User: The target is an AHH domain-containing protein from Bacteroides: MDVFGLRGKESFPSWMKRRKGFERHHIIPYHLKDHPIIVESGININGATNMIFLPRYESNHPTKMTHRHFRIGNEHHSAYDKEIEIELYKLSMQARLEKWSPEMMRQKILQLQHKKRRQLNNRNSYKK

The starting minibinder, of 64 residues, is: MKEEEAVEAARKRGIDPEIFREIYRSMVRYIEGDSLSEKDLERLAYLFRKYMREVLLAIEEVMK

Where do they meet?

Expert: The binder's second and third helices lie against a mostly helical target surface, spanning Lys82 to Lys99 and including Pro36. All structures and binding effects here are computed, not measured, and may be mistaken.

User: Binder Lys2 has no steady contact, Leu56 touches target Ser92 and Arg96, and Glu60 forms a salt bridge with Arg96. Is K2L/L56F/E60D a gain or a loss?

Expert: A predicted gain, making this the current lead. Phe56 additionally reaches target Pro36 and Met93, Asp60 keeps the bridge, and Leu2 grazes Leu97. The ring may fill more space, though this trial isolates no edit.

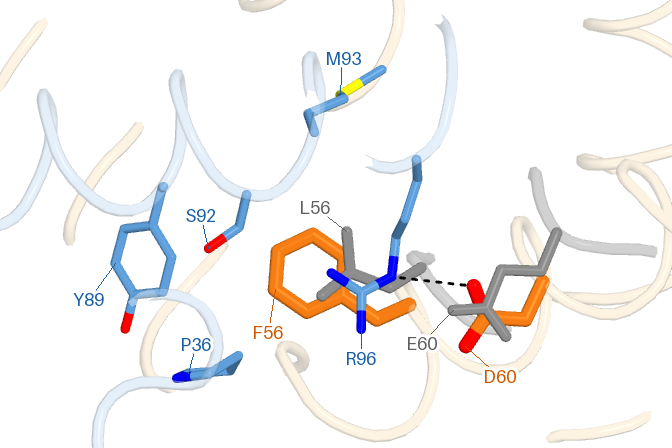
L56F/E60D by target Pro36, Ser92, Met93 and Arg96, with old side chains gray, new ones orange and target residues blue. In every panel, a dashed line is a polar contact in that particular model; some don't hold up in repeat predictions, and the text doesn't count them.

User: Binder Ile31 rests against target Lys90, Met93 and Gln94. Is I31V a stronger binder?

Expert: No, it is predicted to be far weaker. No reliable pose emerges, but the lost methyl group may be needed for a snug fit.

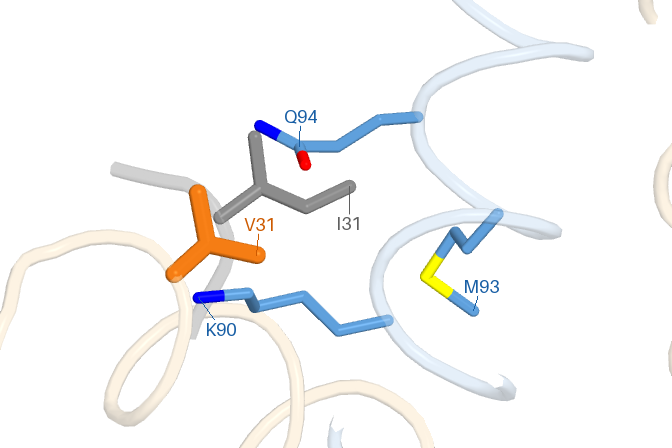
I31V by target Lys90, Met93 and Gln94.

User: Binder Glu38 has no steady partner, while Ile59 touches target Met93 and Arg96. Which way does E38P/I59P move binding?

Expert: Sharply downward in the prediction, with no dependable placement. Both prolines fall in the third helix and probably disrupt its backbone hydrogen bonds.

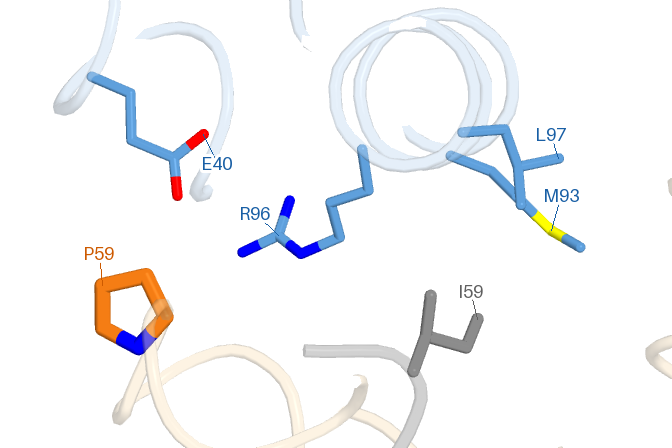
I59P laid onto the earlier pose, by target Met93, Arg96 and Leu97.

User: Binder Asp60 pairs with target Arg96. What is the net effect of D60N?

Expert: A large computed loss. Asn60 touches and hydrogen-bonds to Arg96, but the salt bridge goes, as does binder Ile59's contact there. The negative charge seems to matter.

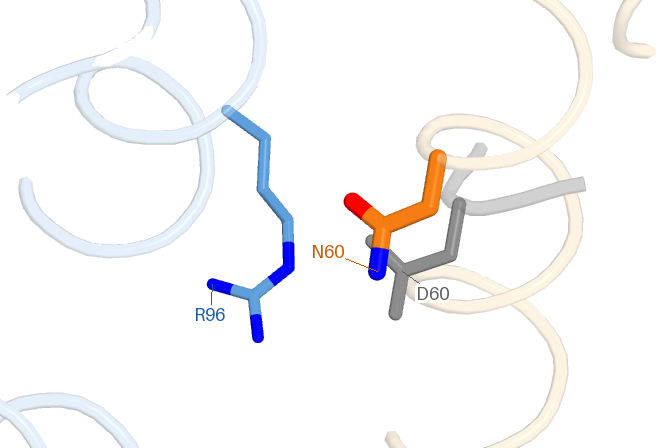
D60N by target Arg96.

User: Binder Met52 meets target Pro36 and Tyr89, while Val55 has no steady contact. Does M52Q/V55I gain or lose?

Expert: It gains in the prediction and becomes the current lead. Gln52 keeps both contacts and adds a hydrogen bond to Tyr89. That bond plausibly helps, although Ile55, still off the interface, could contribute indirectly.

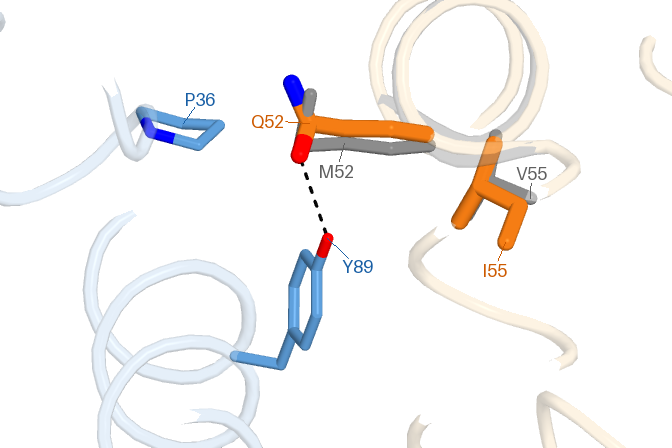
M52Q/V55I with target Pro36 and Tyr89.

User: Binder Tyr30 lies against target Ile86, Glu87 and Lys90, hydrogen-bonding to Glu87. Does Y30I bind more strongly?

Expert: No, modelled binding is weaker. Ile30 retains only Lys90, probably because it lacks the ring's reach and the hydroxyl.

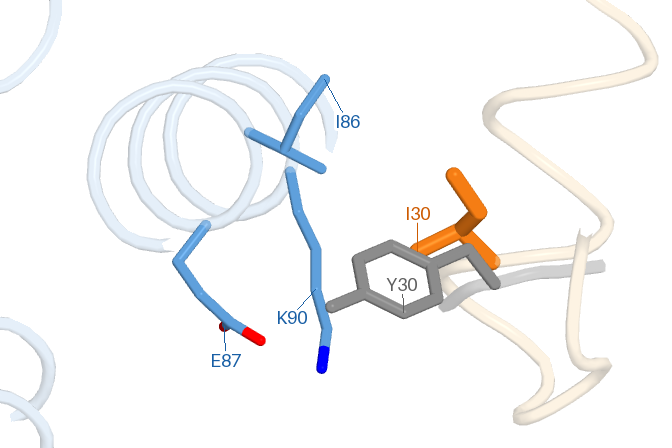
Y30I by target Ile86, Glu87 and Lys90.

User: D60E restores the binder's original glutamate where aspartate now bridges to target Arg96. Which direction does binding take?

Expert: Steeply downward, as computed. Glu60 keeps the bridge, but contacts shift elsewhere: some appear, while binder Tyr24, Met27 and Tyr30 lose target Met93, Tyr89 and Lys90, respectively. The longer side chain may nudge the binder out of position, so charge alone seems insufficient.

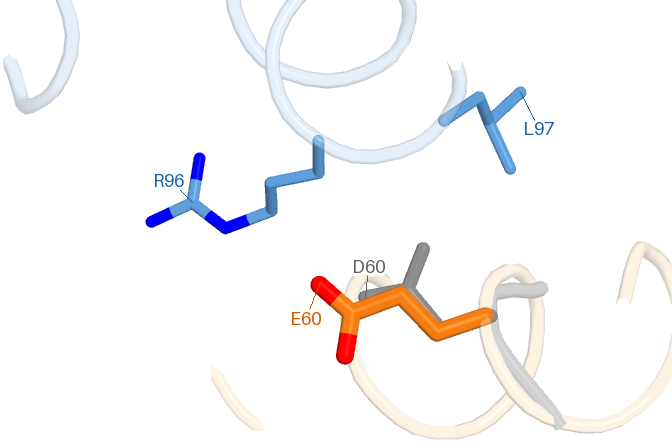
D60E by target Arg96 and Leu97, with the old binder laid onto the new pose.

User: Binder Phe48 touches target Tyr89, Asp60 pairs with Arg96, and Met63 meets Leu97 and Lys99. What is the net result of F48E/D60E/M63L?

Expert: A large predicted loss, without a trustworthy pose. D60E is already unfavorable alone, and a charge replacing Phe48's ring may add to the cost.

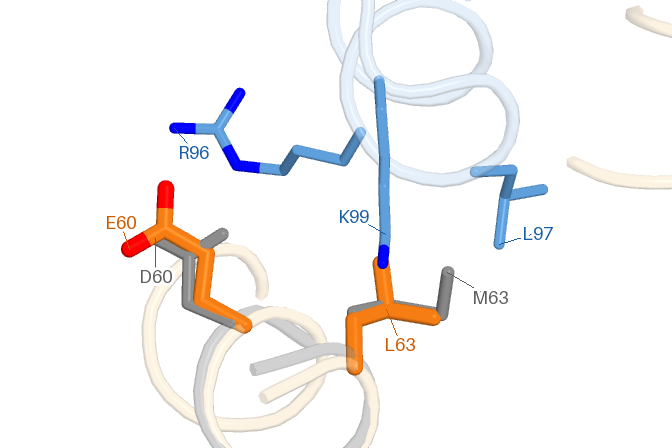
D60E/M63L laid onto the earlier pose, by target Arg96, Leu97 and Lys99.

User: Binder Met27 touches target Ile86, Tyr89, Lys90 and Met93. Binder Phe56 touches target Pro36, Tyr89, Ser92 and Arg96, and Glu38 has no steady partner. Is M27F/E38W/F56V a gain or a loss?

Expert: A heavy loss is expected, and the placement is uncertain. Crowding at position 27 or a gap at 56 could be responsible, but the edits cannot be separated.

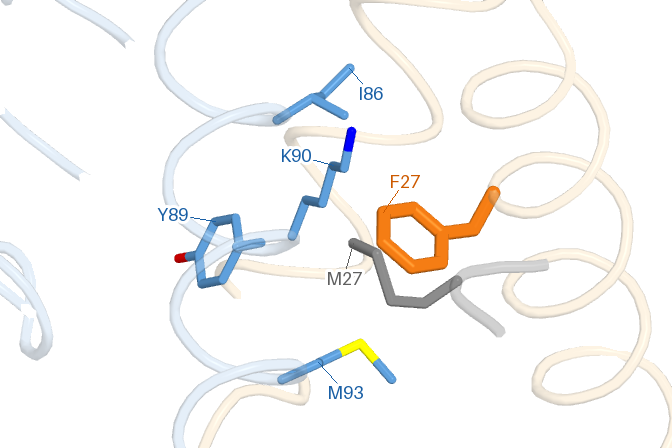
M27F by target Ile86, Tyr89, Lys90 and Met93.

User: Binder Tyr24 touches target Met93, while Glu42 and Asp60 bridge to Lys82 and Arg96. Is Y24D/E42Q/D60Y stronger?

Expert: No, far weaker by prediction, with no credible pose. Removing Asp60's charge is one suspect, given D60N, and putting a charge beside Met93 is another.

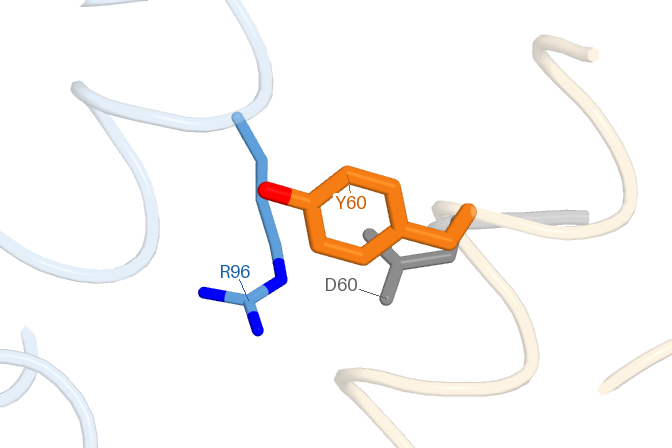
D60Y laid onto the earlier pose, by target Arg96.

User: Binder Glu42 both touches and bridges to target Lys82. Does E42A move binding up or down?

Expert: There is no clear predicted change, so the current lead stays. Ala42 makes no steady contact, suggesting that this bridge is dispensable, perhaps because water competes for the charges.

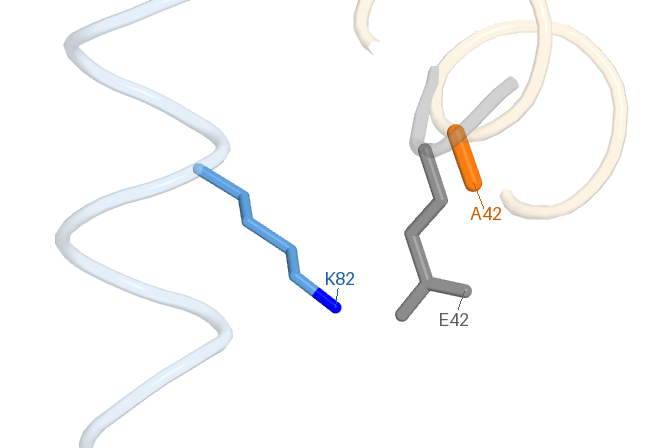
E42A by target Lys82.

User: Binder Ala45 touches target Ile86. What is the net effect of A45L?

Expert: A computed net gain, giving the new current lead. Leu45 reaches target Lys82, Glu85, Ile86 and Tyr89, while binder Arg49 settles against Glu85 and Phe56 against Met93. Leucine likely fills space that alanine leaves empty.

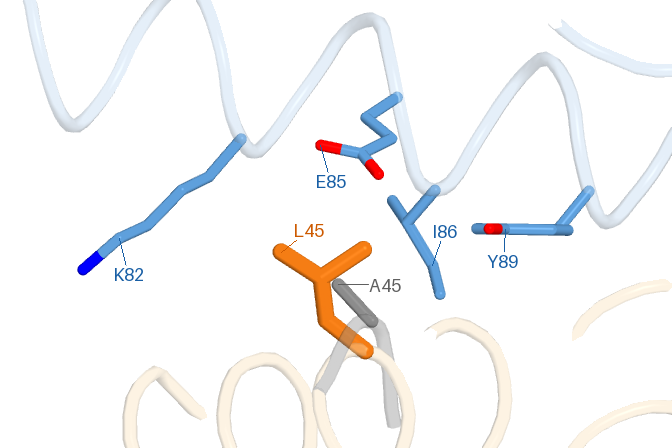
A45L by target Lys82, Glu85, Ile86 and Tyr89.

User: Binder Phe48 touches target Tyr89, and Arg49 bridges to Glu85. Would you call F48W/R49M a gain or a loss?

Expert: A loss, as modelled. Trp48 adds target Met93, which binder Phe56 loses, and Met49 touches Glu85 and Tyr89 without a salt bridge. Either the missing charge or the bulkier ring could explain it.

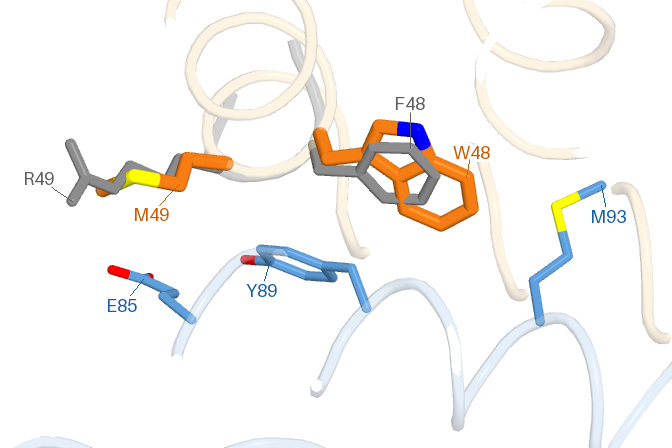
F48W/R49M by target Glu85, Tyr89 and Met93.

User: Binder Gln52 touches target Pro36 and hydrogen-bonds to Tyr89, while Met63 meets Leu97 and Lys99. Is Q52M/M63D stronger?

Expert: No, it is expected to be weaker. Met52 adds target Phe4 but loses the hydrogen bond, and Asp63 only brushes Arg96 and Lys99. Both the lost bond and the reduced nonpolar contact at 63 may count.

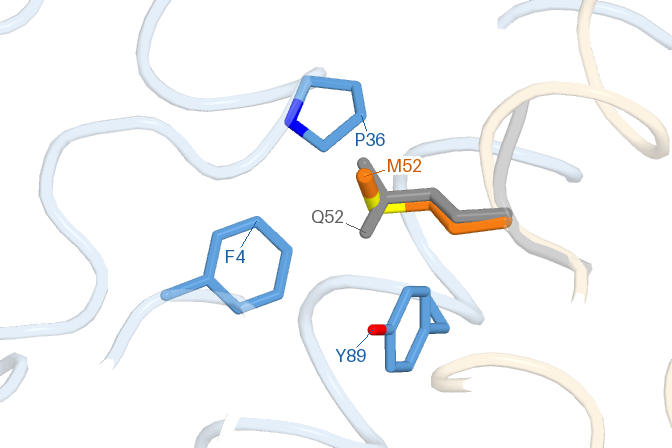
Q52M by target Phe4, Pro36 and Tyr89.

User: Binder Tyr24 meets target Met93, Phe48 meets Tyr89, and Gln52 meets target Pro36 and Tyr89. Where does Y24F/F48I/Q52V send binding?

Expert: Far downward in the prediction. Phe24 only skims Met93, Ile48 keeps Tyr89, and Val52 adds target Phe4 but cannot hydrogen-bond to Tyr89. Binder Met27 also loses Ile86. Losing two polar groups and a ring may together loosen the fit.

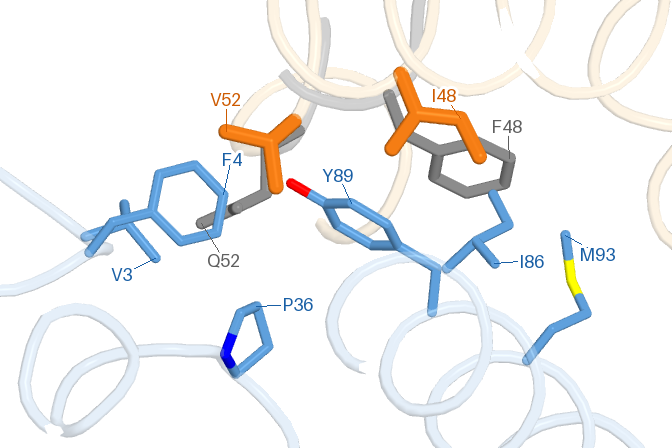
F48I/Q52V by target Phe4, Pro36, Tyr89 and Met93.

User: Binder Met27 spans target Ile86, Tyr89, Lys90 and Met93. What does M27V do on balance?

Expert: No net effect is predicted, and the current lead stays. Val27 keeps only target Met93, which binder Phe48 gains and Tyr24 loses. The contacts do not explain this tolerance.

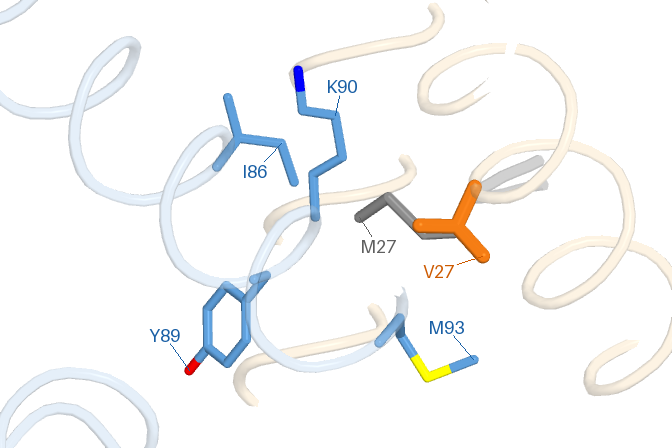
M27V by target Ile86, Tyr89, Lys90 and Met93.

User: Which design is best overall?

Expert: The one carrying K2L/A45L/M52Q/V55I/L56F/E60D, which has a confidently modelled interface and is predicted to bind far better than the start: MLEEEAVEAARKRGIDPEIFREIYRSMVRYIEGDSLSEKDLERLLYLFRKYQREIFLAIDEVMK

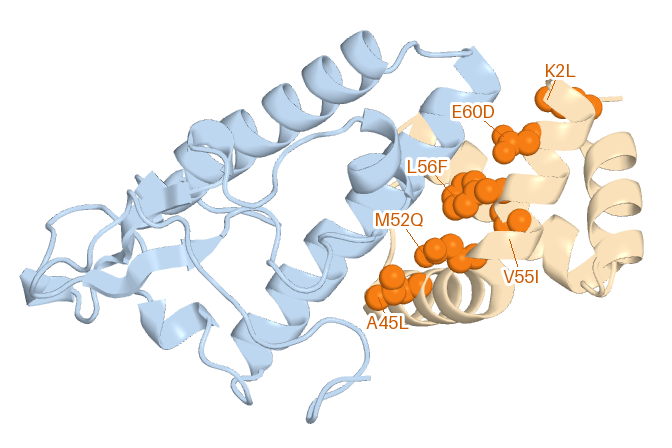
The final complex, with the target pale blue, the binder pale orange and side chains differing from the start as orange spheres.

User: What does this target want from a binder?

Expert: The predictions favor well-fitted nonpolar side chains along target Ile86, Tyr89 and Met93. Single edits support binder Ile31 over valine, Leu45 over alanine, and Tyr30 with its hydrogen bond to target Glu87. They also favor the short, negative Asp60 opposite target Arg96. Binder Phe48, Arg49, Gln52 and Phe56 look useful, as do Tyr24, Ile59 and Met63, but their evidence comes from combined edits.

Binder position 27 tolerates valine, and 42 tolerates alanine. The predictions argue against trimming positions 30 or 31, lengthening or neutralizing Asp60, and putting prolines in the third helix.